Q: The target is a GIY-YIG domain-containing protein: MKGSYVLIIEMDREMEIEVGRLGPIIFKKGYYLYVGSAMNGLEARISRHLSKDKKMRWHVDYILGIGKIVDIYIKPHERVECLIAEKLSRIFDSIPKFGSSDCKCRSHLFYSRNLKQAKDTLSSLGLMRGMFLNR

The starting binder is a nanobody: QVQLVESGGGLVQPGGRLRLSCAASGFTGIILFMQWYRQSPGTERELVAAILPATGITDYGDSVKGRFTISRDNAKTTVYLEMNSLKPEDTATYYCSAIDERGQYWGRGTQVTVSS

Predicted structure:
Amino acid sequence: MKGSYVLIIEMDREMEIEVGRLGPIIFKKGYYLYVGSAMNGLEARISRHLSKDKKMRWHVDYILGIGKIVDIYIKPHERVECLIAEKLSRIFDSIPKFGSSDCKCRSHLFYSRNLKQAKDTLSSLGLMRGMFLNR
Amino acid sequence: QVQLVESGGGLVQPGGRLRLSCAASGFTGIILFMQWYRQSPGTERELVAAILPATGITDYGDSVKGRFTISRDNAKTTVYLEMNSLKPEDTATYYCSAIDERGQYWGRGTQVTVSS
């Protein structure tokens, strides 16, 4: 099935890492909301993000190497990642140009100190909780 | 019609084990997630295990990691929860859940009681 998704990624400490051509980025302790879409299948895309043994392809792969997915939200059948990103940018600070090379959005990665606020915001946007836990 | 039917609950002593089953029927499309939740009286429903049926990738809540194992059959229509080293805190109604393109579906639940 096609659709859009948001990963909530937990950072248990502050770390600086090299994110491909974006260069060094400092990731703060807390929660990052990554917005994406899957035109070839949500199942396969989500499975790839949950996999620990993969080659680096996207900006999100770098943060997933040091953080953990603690929640997944989905919007089946709808290509609305840029709309979701626009709405999140009004609430949360963003990492500029992260994951947005293929669209006009300024960023697809957002920061929250508060997991409950992140979850409540995604639910208020009408996303369905996929309920996939990670350590 | 979509149905999720749980079985395998019961009364067991601390340190014991149980195997829950969830038979899924009536789905016409891809099931994205299959899940086990639990709920004790007076608490919120807690997600304890999840599987992506297409790939077999699994994950677990911290309170059950290392003790519980979610799996599926070859036809991807039945999901299991192997529960080992059971504790009184695992006492709950256990619910099977599935998510497809239309939304989330729930079984009626099966009771697990861990008590001396």

How does it sit?

A: All structures and binding changes here are computed rather than measured. Numbering is sequential along each chain, with no antibody scheme. In CDR1, I30 and L32 lie against target E43, while F33 meets target I46, G130 and F132. CDR2 covers target S47, L50 and F132 through N134, and CDR3 reaches target M1, H77, M128 and G130.

Q: What happens to binding with Q to K at position 35?

A: Predicted binding gets much weaker. Q35 hydrogen-bonds to the backbone of target M131, whereas the variant has no reliable pose. Lysine may put an unpaired charge where a neutral amide fits.

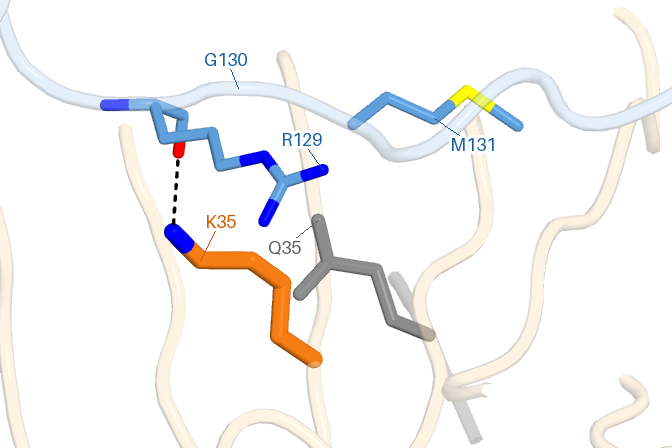
Q to K at position 35 near target R129, G130 and M131, with the old side chain gray, the new orange and target residues blue. In every panel, a dashed line is a polar contact in that particular model; a bond that most other predictions lack is treated as absent in the text.

Q: Is D to E at position 59, with G to P at 103, likely to gain or lose affinity?

A: It is predicted to lose affinity. D59 rests against target F132 and L133 and bonds to the N134 backbone, while G103 grazes target M128. The variant cannot be placed confidently. Either glutamate's length or proline's rigidity could be responsible.

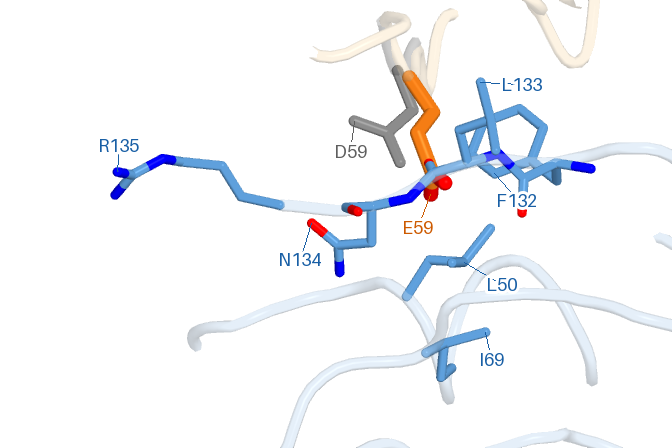
D to E at position 59, overlaid on the parent pose near target F132, L133 and N134.

Q: How does L to K at position 32, with D to E at 100, stack up against the parent sequence?

A: Far behind it in predicted binding. L32 lies against target E43, and D100 brushes target M1 and M128. Lysine might seem a natural partner for that glutamate, but no dependable pose emerges, and the two effects cannot be separated.

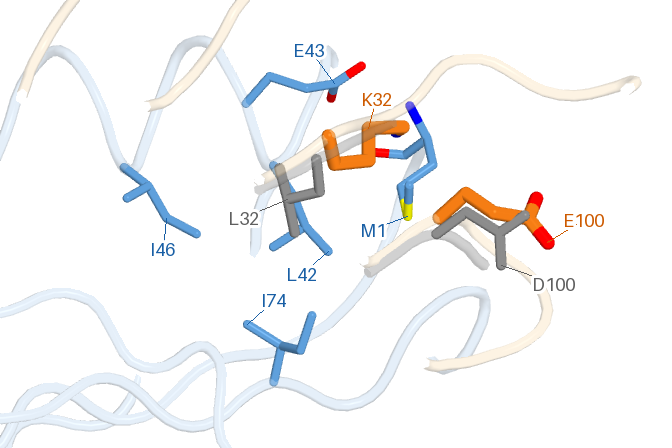
L to K at position 32 and D to E at 100, overlaid on the parent pose near target M1 and E43.

Q: Is T to N at position 58, with D to G at 100, tolerated without loss of affinity?

A: Yes, and predicted affinity improves greatly, making this the parent sequence. T58 only skims target F132, whereas N58 hydrogen-bonds through its backbone to target R135. Position 100 stays marginal, now near target M1 and P76. The interface also shifts: L32 gains target L42, F33 trades target F132 for I74 and M131, and binder Q35 and L47 release target M131. Glycine's flexibility may help this resettling, though its contribution is not isolated.

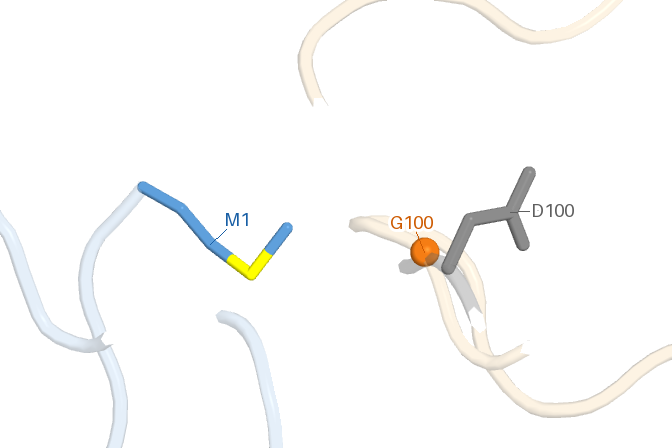
D to G at position 100 near target M1.

Q: Does F to H at position 33 make a weaker or stronger partner?

A: Much weaker, by prediction. F33 nestles among target I46, I74, G130 and M131, while the variant's placement is uncertain. Histidine is probably too polar for this greasy patch.

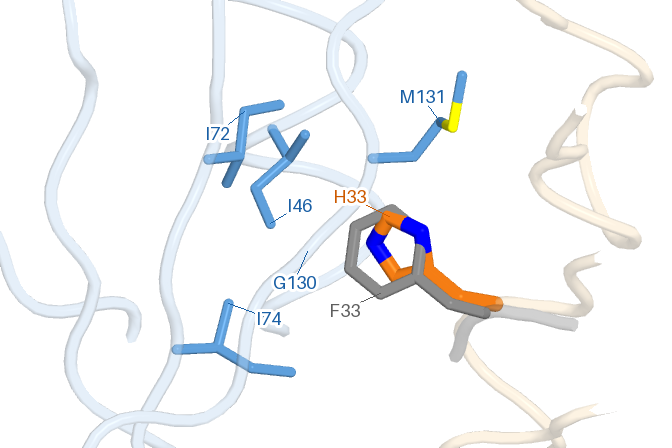
F to H at position 33 near target I46, I74 and M131.

Q: Does A to S at position 54, with I to N at 99, push affinity up or down?

A: Down, as modelled. Either residue at 54 touches target E43. I99, however, leans on target I74 and M128, while N99 hardly reaches target R129 and G130. Binder Q35 and L47 also lose target R129. Lost hydrophobic contact is a plausible cause, though serine may contribute.

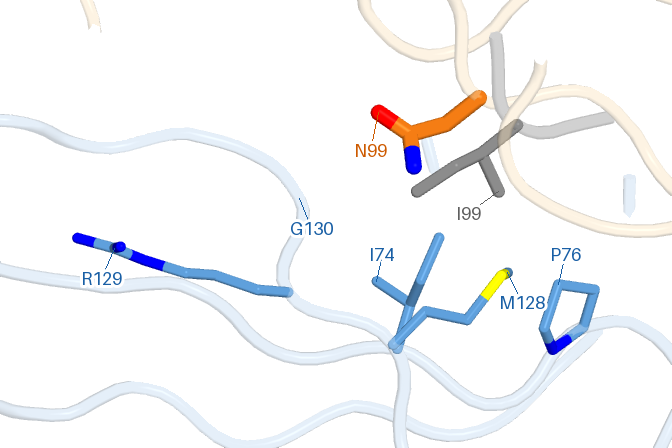
I to N at position 99 near target I74, M128 and R129.

Q: What happens if we go with I to P at position 57?

A: Predicted binding drops sharply. Contact moves from target L50 to S47, and binder D59 and D62 lose hydrogen bonds to target N134. Proline may distort the backbone that positions them.

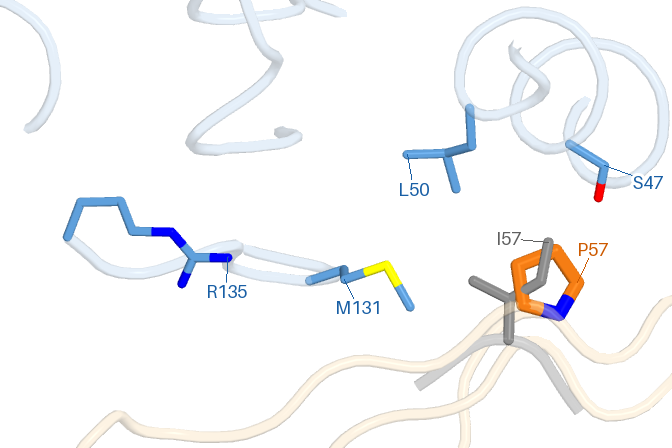
I to P at position 57 near target S47 and L50.

Q: Would I to V at position 30, with I to F at 57, gain or lose affinity?

A: A loss is expected. Position 30 switches from target M1 to E43, and F57 keeps target L50 while adding M131. Binder D62 loses its bond to target N134, so the ring's extra contact may come at a price, although valine could also be responsible.

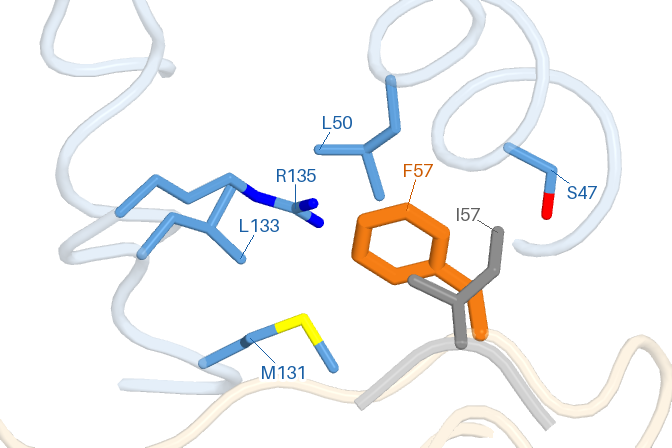
I to F at position 57 near target L50 and M131.

Q: How does N to D at position 58 compare with the parent sequence?

A: Behind it in computed binding. The backbone bond to target R135 disappears, leaving faint contact with target M131. A negative charge apparently gains nothing from the nearby arginine.

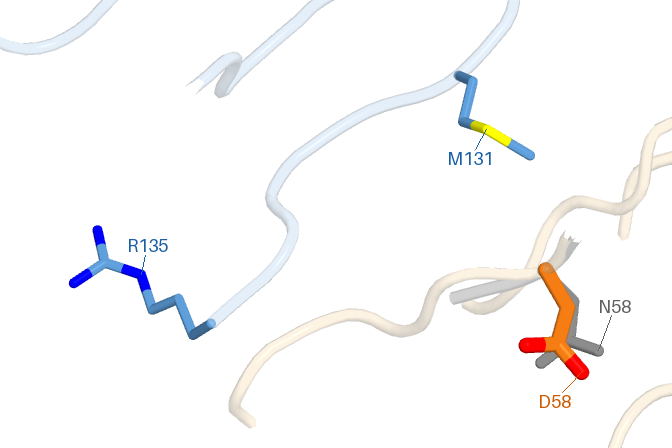
N to D at position 58 near target M131 and R135.

Q: Is T to E at position 55 tolerated?

A: Yes, with predicted affinity about unchanged, so the parent sequence stays. T55 grazes target E43 and S47. E55 settles against that serine, while binder L52 loses target M131. This position seems peripheral enough to accept a charge.

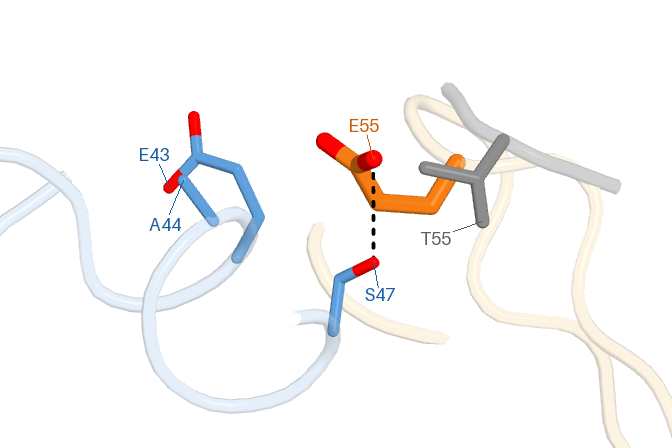
T to E at position 55 near target E43 and S47.

Q: Does L to F at position 32, with A to S at 50, make a weaker or stronger partner?

A: Far weaker, the prediction suggests. L32 contacts target M1, L42, E43 and I74; phenylalanine gives up the helix residues L42 and E43 and picks up target P76. S50 retains target M131 and adds a bond to the G130 backbone, but binder K65 loses its bond to target N134. The ring may fit poorly, or serine may be costly to bury.

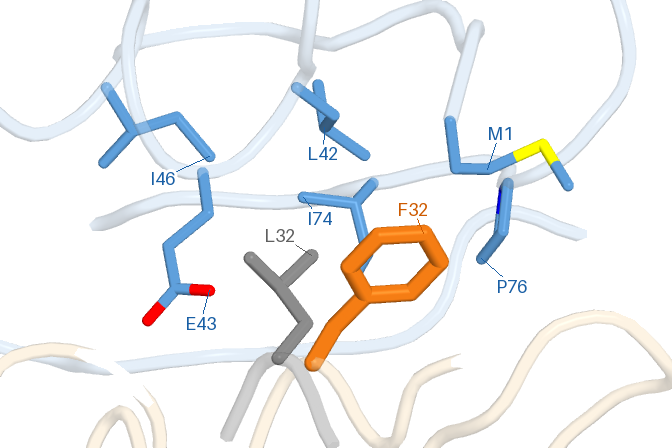
L to F at position 32 near target L42, E43, I74 and P76.

Q: Does I to L at position 51 move affinity up or down?

A: Up, by prediction, and the substitution is carried forward. Neither residue touches the target steadily, and binder L52 loses target M131, so the contacts do not explain the gain.

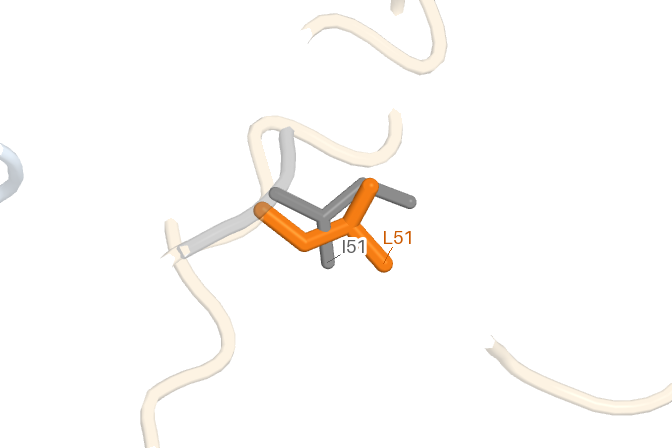
I to L at position 51, with no target residue close enough to draw.

Q: What happens with L to K at position 32 and D to T at 59?

A: Modelled binding gets much weaker, with no trustworthy pose. In the parent sequence, L32 sits among target M1, L42, E43 and I74, and D59 lies along target F132 through N134, bonding to the backbone. Charging the first site or shortening the side chain at the second could each be damaging.

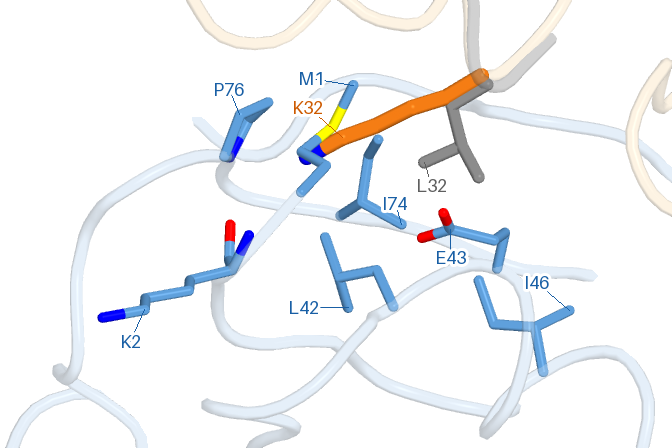
L to K at position 32, overlaid on the parent pose near target M1, L42, E43 and I74.

Q: Is G to S at position 29 likely to gain or lose affinity?

A: A gain is predicted, and S29 joins the parent sequence. Neither residue makes lasting target contact, but L32 gains target I46 while binder E101 loses its backbone bond to target H77. Serine may act indirectly by steadying CDR1.

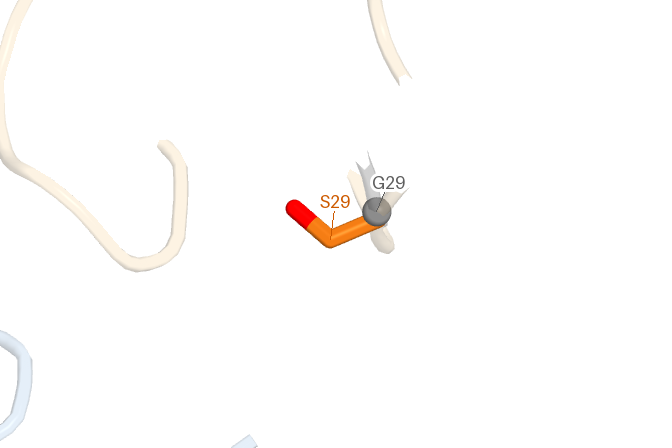
G to S at position 29, with no target residue close enough to draw.

Q: How does G to V at position 103 stack up?

A: Roughly level in predicted binding, so glycine stays. Glycine brushes target P76 and M128, and valine only the latter. Binder S29, G100 and R102 gain contacts with target H77, without evident benefit.

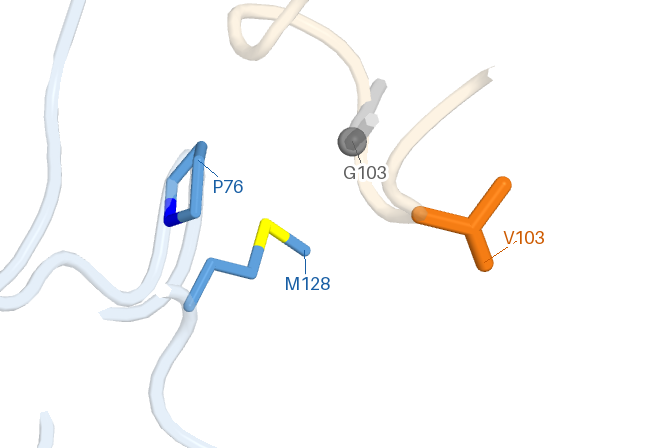
G to V at position 103 near target P76 and M128.

Q: Is N to T at position 58 tolerated?

A: No, restoring threonine causes a large predicted loss. Both residues merely skim target M131 here. Binder A54 replaces I30 against target E43, and D59 gains a bond to the target L133 backbone. These shifts do not explain the loss, but the reversal suggests N58 contributes to the earlier paired gain.

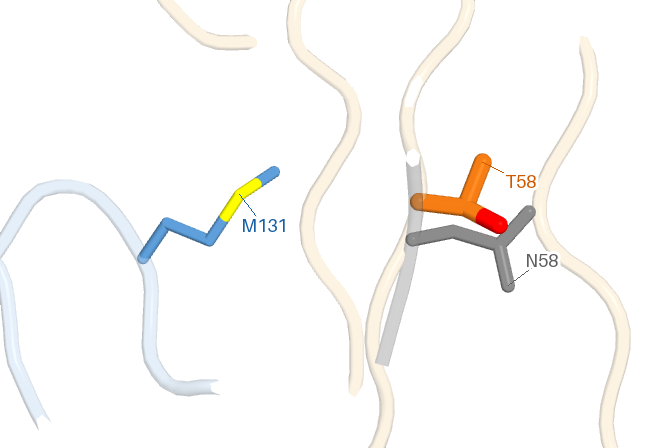
N to T at position 58 near target M131.

Q: Which design comes out best?

A: Predicted binding is best, and far above the start, for this sequence: QVQLVESGGGLVQPGGRLRLSCAASGFTSIILFMQWYRQSPGTERELVAALLPATGINDYGDSVKGRFTISRDNAKTTVYLEMNSLKPEDTATYYCSAIGERGQYWGRGTQVTVSS

It carries G to S at position 29, I to L at 51, T to N at 58 and D to G at 100.

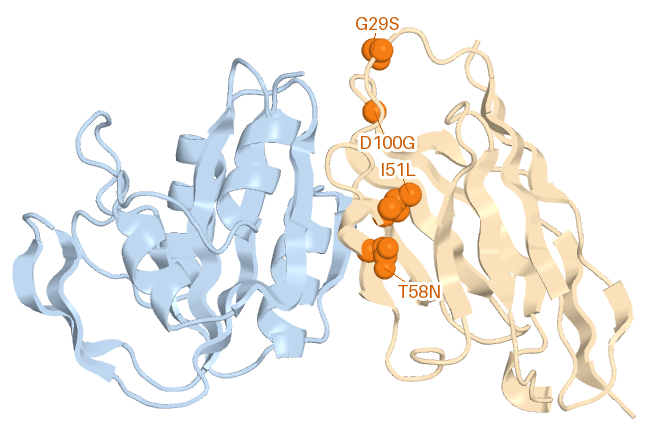
The final complex, with the target pale blue, the binder pale orange and side chains that differ from the start as orange spheres.

Q: What does this target want from a binder?

A: The predictions favor a hydrophobic center, with leucine at binder position 32 and phenylalanine at 33 covering target L42, I46, I74 and M131. Isoleucines at 57 and 99 flank it, meeting target L50 and M128. Polar side chains engage the target's backbone: Q35 at target R129 and G130, and D59 and K65 at target N134. Binder S29, L51 and especially N58 are favored despite little direct contact, while 55 and 103 show some freedom.

The predictions argue against histidine at 33, lysine at 35, proline at 57, and aspartate or threonine at 58. Replacing L32, D59 or I99 also looks risky, though that evidence comes only from paired substitutions.